A binder at this site on a bacterial HEPN domain-containing protein faced a mixed chemical problem. It had to cover greasy side chains, satisfy the exposed backbone groups of a strand, and accommodate the charges scattered around both. The starting design, a 64-residue minibinder, approached it with its second and third helices. All structures and binding changes here came from computation, not experiment.

Target sequence: MVTLKEAKEVAKRLIEEIEPEALIVFGSVAREGKGEDLDLLIVTDKKEDTVKKALKPFYHQFAIDYLTVTAKTLDEEFKKGSPFLRLIQREGRALYMKDSLRQWRELALEDFAQARYLFEGGYWRGVCFNAQQAMEKAIKAELLARGWELERIHNIRRLLTITKDYGISLKIEDEDMDFIDAIYRGRYPAEEGLLPLKTPSREDAERALRIAESLLSQLNLL

Starting binder: MTVEEIISQIDKVLAPLEPGDPDYKKYFSEAFSVLSEIQKSGLSDEDIKAIFEFLDEKIERALQ

A model of the two together, with the target as the first chain:
Amino acid sequence: MVTLKEAKEVAKRLIEEIEPEALIVFGSVAREGKGEDLDLLIVTDKKEDTVKKALKPFYHQFAIDYLTVTAKTLDEEFKKGSPFLRLIQREGRALYMKDSLRQWRELALEDFAQARYLFEGGYWRGVCFNAQQAMEKAIKAELLARGWELERIHNIRRLLTITKDYGISLKIEDEDMDFIDAIYRGRYPAEEGLLPLKTPSREDAERALRIAESLLSQLNLL
Amino acid sequence: MTVEEIISQIDKVLAPLEPGDPDYKKYFSEAFSVLSEIQKSGLSDEDIKAIFEFLDEKIERALQ
């Protein structure tokens, strides 16, 4: 019996070993969340032998039916209106999309660059806000690339809890998570009543930048 | 193995498929399994394109 959990484990291995452009599960695992076989479309320029080696740890656990195709070929056949690929697209579920990851990572890097620019100008509140936004976007990039459906979540602690379900390992101290989440909440009065909005100091801005830099580095953005 | 031989093997799996067949997904699942086994011995980009064109033609028939 193969479930989406096993499918995500296979995806994690493939991402690490071959850095594919996309991984799409289809068949009963995609439709029903379980099945006898894992059916995969692996979008990659890597040679078949490389893909086989990456999948070797799973050969004796469950059957994997897969097809490798280049991104160029896949794009060409989609543009022709391929009914076969539309069937896979309609019934499939993206386990990984490198282009989505790239787009969101670029947005995260832009926010981080803005935080650093604002630091040179002494705009400490802006530094903290953009550092938090960079972290939020970087985490969401990894989740969305792995098939997470976008949610309106700004809380870093909550996002980090979700990452555990998607095979993403990130290390951040509890007090740093609390600090970063306090920055985001500091944009608005507390719901339990009016609380003074603390003006971030230079030290707060430096701390926010270090936490963001550490997280982005763990995700290989920096 | 030639692309014609590969297509012939996939065509055997799809041979019972009739226009409007409600079970067409079952046949294409079987065809995919056959293609997956053949690919493990290597396929070129041109082979993959030819196989996709063949599958496209069969799906178009099935969806009528």

Each variant made one swap in the incumbent, the best design up to that point, and was compared with it.

The first swap, D56F, replaced a third-helix aspartate that lay against target S82 and P83 and hydrogen-bonded to S82 and the backbone of F84, despite the nearby negative charge of E77. It was predicted to impair binding. No reliable pose emerged, perhaps because a bulky ring could supply neither hydrogen bond.

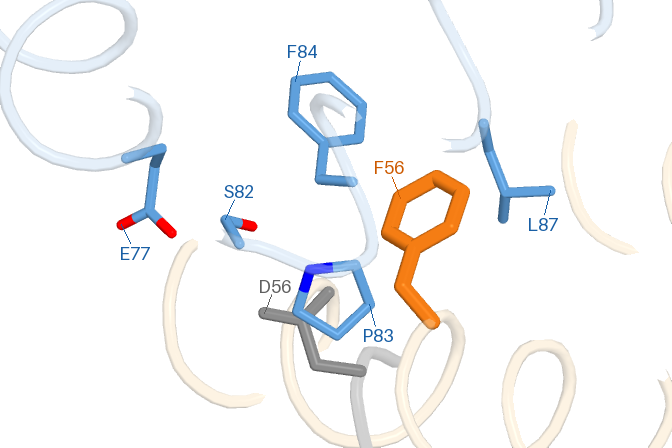
D56F beside target S82, P83 and F84, with the old side chain gray, the new one orange and target residues blue. The close-ups each come from a single predicted structure, whose polar contacts are dashed; some don't hold up in repeat predictions, and the text doesn't count them.

F32T removed a second-helix ring that rested on target F26, D65, Y66 and L67. This variant was a poorer predicted binder. Its placement was uncertain, but threonine was probably too small to cover the same surface.

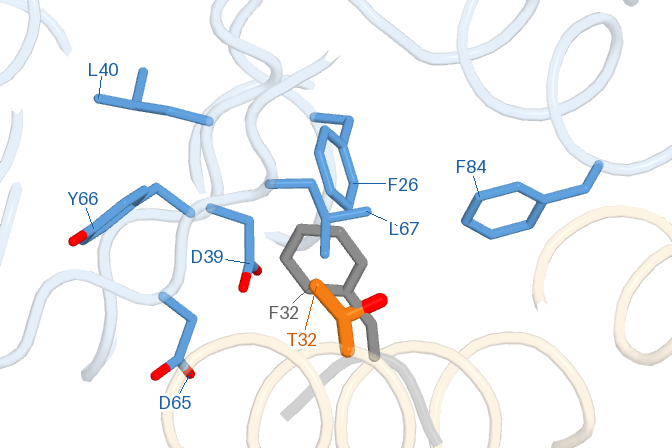
F32T with target F26, D65, Y66 and L67.

In the third helix, I59L altered a side chain touching target P83 and F84. The swap was computed to be favorable, and the variant became the incumbent. Leucine kept P83 and reached L87, while binder F28 settled against target F84 and binder Y24 eased off L87. Moving the branch point outward may have suited this hydrophobic patch.

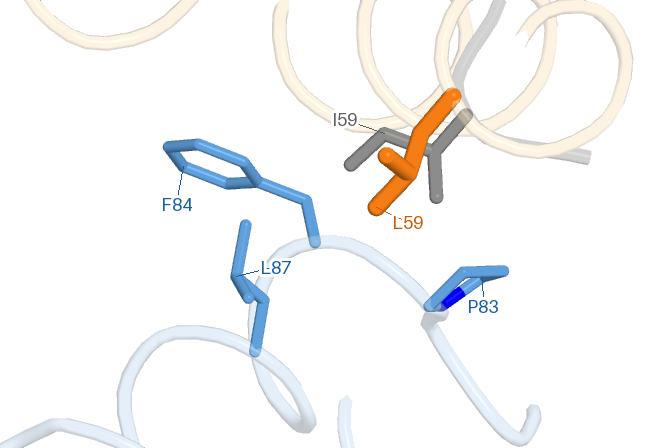
I59L with target P83, F84 and L87.

S33D changed a second-helix serine that hydrogen-bonded to target D65. It was expected to hurt. The bond disappeared and the new carboxylate sat near target D37, D39 and D65, so charge repulsion was the likely cause.

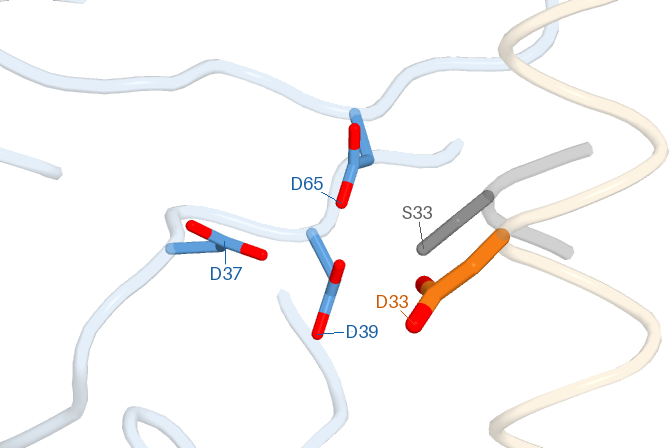
S33D with target D37, D39 and D65.

F52Y added a hydroxyl to a third-helix ring nestled among target L67, E77, F84 and L85. Binding was predicted to be greatly impaired. The complex could not be placed with confidence; plausibly, this mostly nonpolar pocket had neither room nor a suitable partner for the hydroxyl.

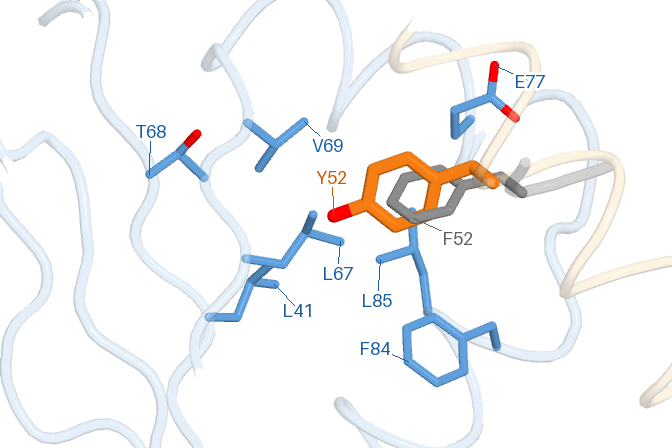
F52Y with target L67, E77, F84 and L85.

L59Q put an amide where the incumbent's leucine met target P83 and L87. The result was a much poorer predicted binder. It had no dependable pose, though the cost of burying a polar group against hydrocarbon would account for the loss.

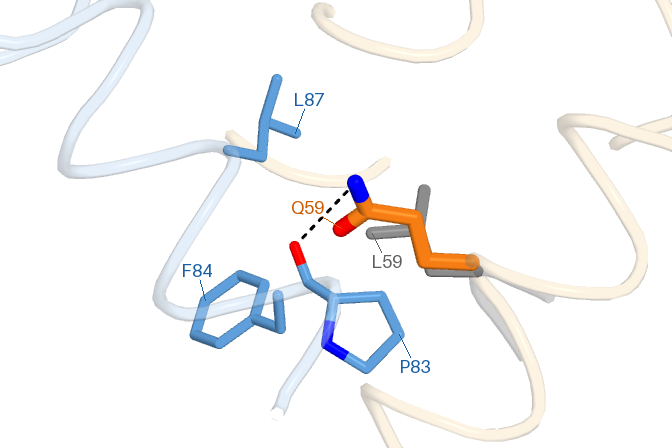
L59Q with target P83, F84 and L87.

D56E lengthened the aspartate that bonded to target S82 and the F84 backbone, keeping its charge. This was computed to be unfavorable. The binder shifted, and glutamate touched target P83 and L87 and formed salt bridges with R86 and R90. Both original hydrogen bonds were gone, as was the bridge from binder K25 to target E91. The new ion pairs apparently did not make up for them.

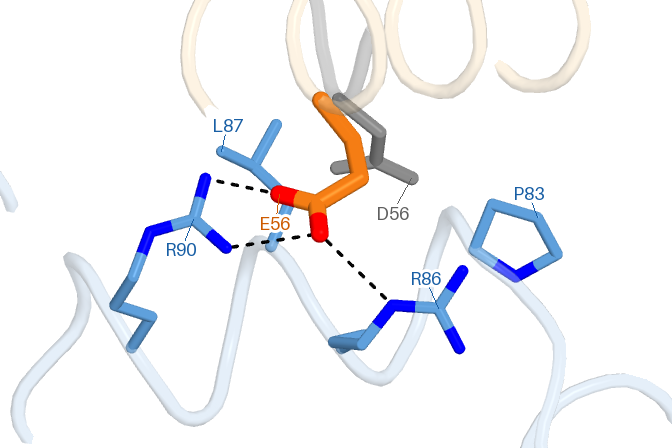
D56E with target P83, R86, L87 and R90, the old binder laid onto the new pose.

K25R exchanged the second-helix lysine that leaned on target E91 and formed a salt bridge with it. The swap was predicted to improve binding and was carried forward. Arginine retained the bridge and lay against target R31. Guanidinium groups can stack despite their like charges, which may explain the gain, although contacts around binder Q39 and K40 also changed.

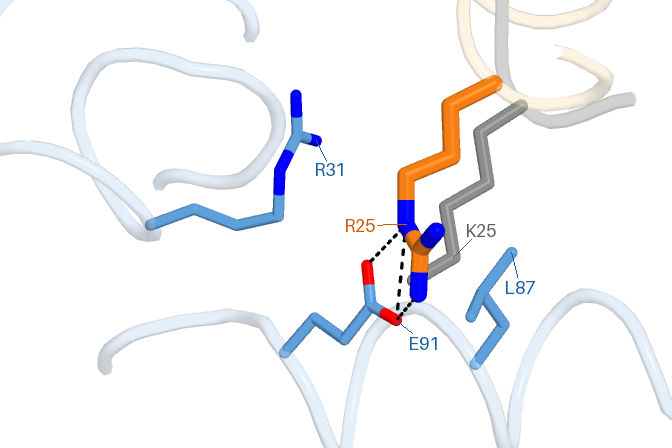
K25R with target R31, L87 and E91.

Further along that helix, Q39H replaced a glutamine that touched target Y66 and L67 and hydrogen-bonded to the Y66 backbone. The variant was a poorer predicted binder. Histidine still touched Y66 but bonded to target E48 instead, suggesting that the bond to the strand was the more useful one.

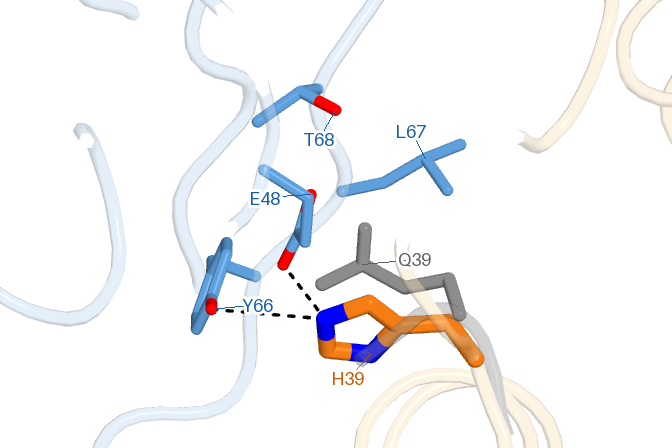
Q39H with target E48, Y66 and L67.

F52L shrank the side chain seated among target L67, E77, F84 and L85. It was expected to help, and this variant took over as incumbent. Leucine kept only the F84 contact, and binder E60 drew away from target P83, so the contacts did not explain the gain. Together with the tyrosine result, it hinted that a compact nonpolar group fitted more comfortably.

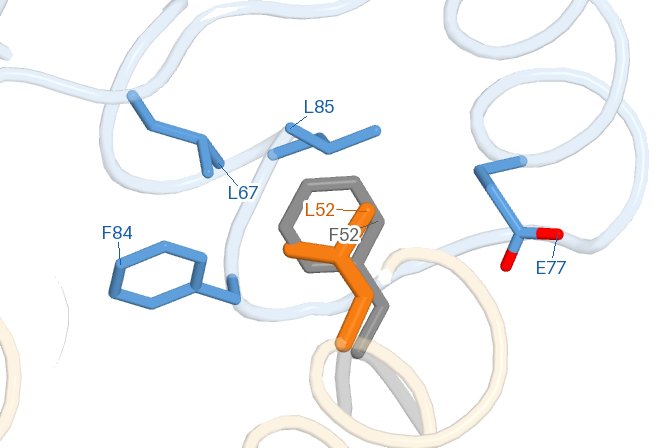
F52L with target L67, E77, F84 and L85.

Q39N shortened the glutamine, which in this incumbent touched target Y66 and L67 and bonded to the backbones of both Y66 and T68. The swap was computed to be unfavorable. Asparagine merely touched L67, its amide presumably falling short of the strand's backbone.

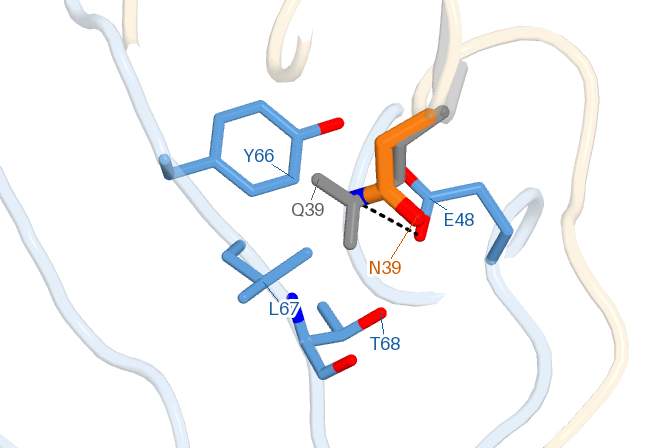
Q39N with target Y66, L67 and T68.

Q39H was then tried in the background carrying L52, replacing the same glutamine with its bonds to target Y66 and T68. Here it was predicted to impair binding severely. Histidine again bonded to target E48 and missed the backbone, while binder S36 and K40 lost their packing against target Y66. That wider loosening may explain the heavier penalty.

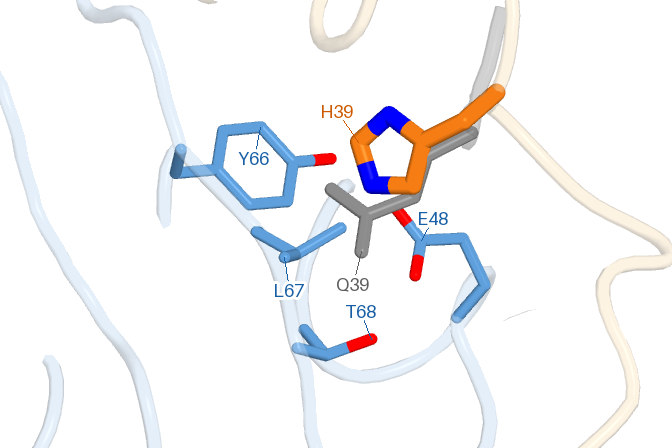
Q39H in the L52 background, with target E48, Y66, L67 and T68.

Y24W enlarged a second-helix ring that only grazed target L87 and E91. This gave a better predicted binder and a new incumbent. Tryptophan rested on L87, its broader face probably covering more of that leucine. Elsewhere, binder E60 regained target P83, and binder F28 slipped back from target F84.

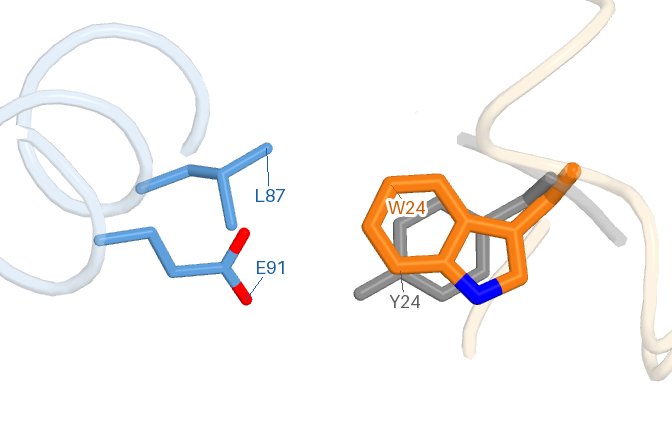
Y24W with target L87 and E91.

D56I put a branched hydrocarbon in place of the aspartate bonded to target S82 and the F84 backbone. It was expected to hurt badly. No trustworthy pose was found; like phenylalanine, isoleucine had no way to accept those hydrogen bonds.

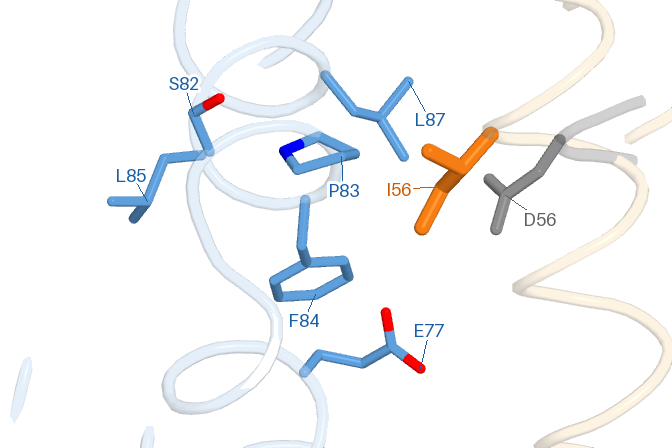
D56I with target S82, P83 and F84.

F28I replaced a second-helix ring that was only brushing target F84. The swap was predicted to impair binding. Isoleucine and binder F32 both came to rest on F84, but binder L59 lost target L87. The rearrangement may have cost more than it gained, though the contacts alone did not settle this.

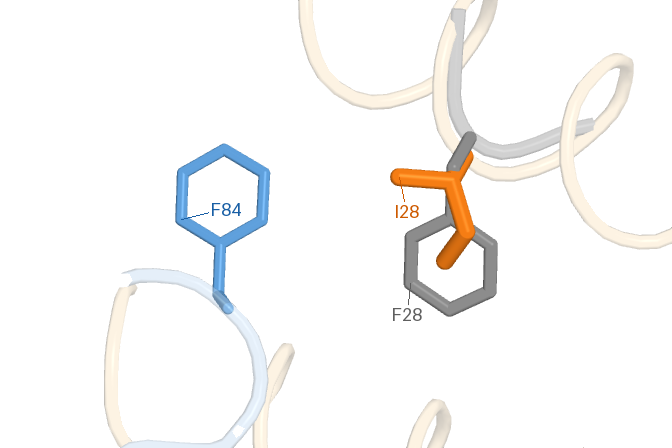
F28I with target F84.

S36V altered a second-helix serine that sat against target D65 and Y66 and hydrogen-bonded to the Y66 backbone. It was computed to be strongly unfavorable. Valine touched the same residues without making the bond, and binder Q39 also lost its hold on Y66. The branched, nonpolar group probably left the strand's backbone covered but unsatisfied.

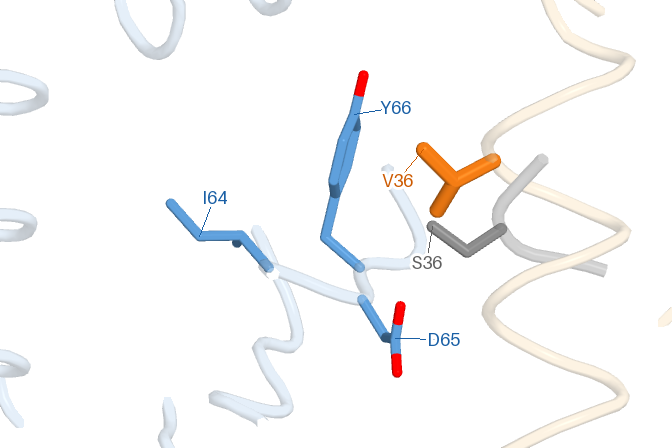
S36V with target I64, D65 and Y66.

D56A trimmed away the carboxylate that bonded to target S82 and the F84 backbone and lay near E77. The variant was a far poorer predicted binder. Alanine still touched S82 and P83 but made no hydrogen bonds. Since it added no bulk and removed the like charge near E77, this pointed to the bonds themselves as the aspartate's contribution, with the glutamate result suggesting that length mattered too.

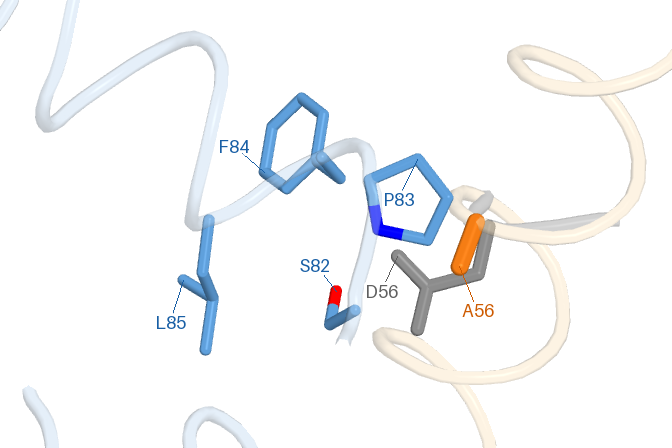
D56A with target S82, P83 and F84.

I48Y placed a large ring at a third-helix position that scarcely reached target T68, V69 and T73. It was expected to hurt considerably. Tyrosine touched target L67 and hydrogen-bonded to target E48 and T68, including the T68 backbone. These added contacts did not explain the loss, though crowding beside binder Q39 was one possibility.

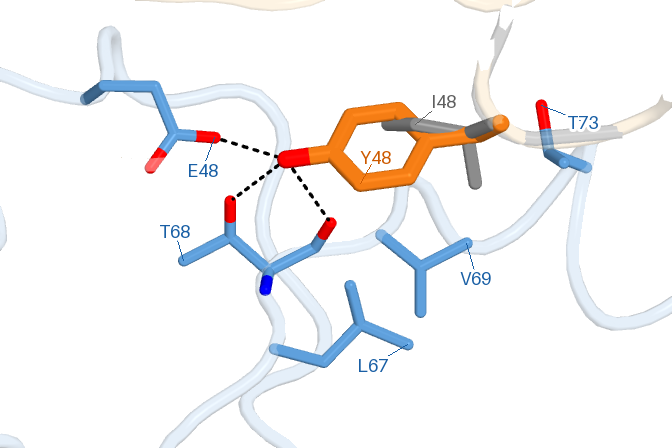
I48Y with target E48, L67, T68 and V69.

The best design overall combined I59L, K25R, F52L and Y24W. It was a far better predicted binder than the starting design, and its interface was modelled with confidence.

Final binder: MTVEEIISQIDKVLAPLEPGDPDWRKYFSEAFSVLSEIQKSGLSDEDIKAILEFLDEKLERALQ

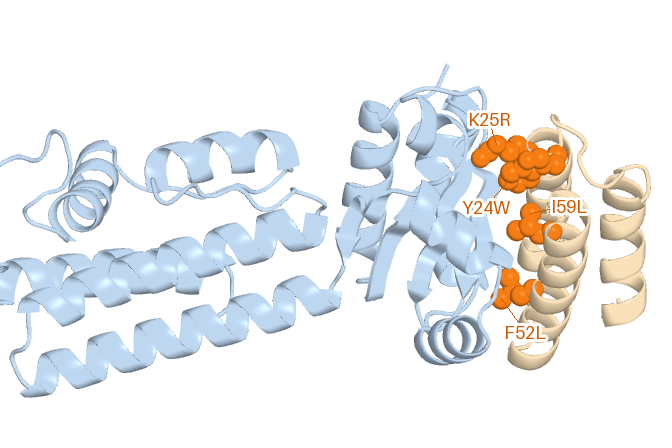
The whole final complex, with the target pale blue, the binder pale orange and the side chains that differ from the start as orange spheres.

Taken together, the predictions favored precisely sized polar side chains wherever the target offered its backbone. Binder position 56 called for aspartate, bonding to target S82 and F84; longer, smaller and hydrophobic replacements all fared worse. Along the target strand, serine at binder 36 and glutamine at 39 supplied backbone hydrogen bonds, with serine at 33 meeting target D65 and phenylalanine at 32 covering the surface from target F26 to L67.

Over the target's hydrophobic patch, the predictions favored well-fitted nonpolar groups: leucines at binder 52 and 59 against target P83, F84 and L87, tryptophan at 24 on L87, and phenylalanine kept at 28. Arginine was preferred to lysine at binder 25, beside target E91 and R31. The changes to avoid were polar groups at binder 52 or 59, negative charge at 33, a small residue at 32, tyrosine at 48, and any swap that traded a hydrogen bond to the target's backbone for contacts elsewhere.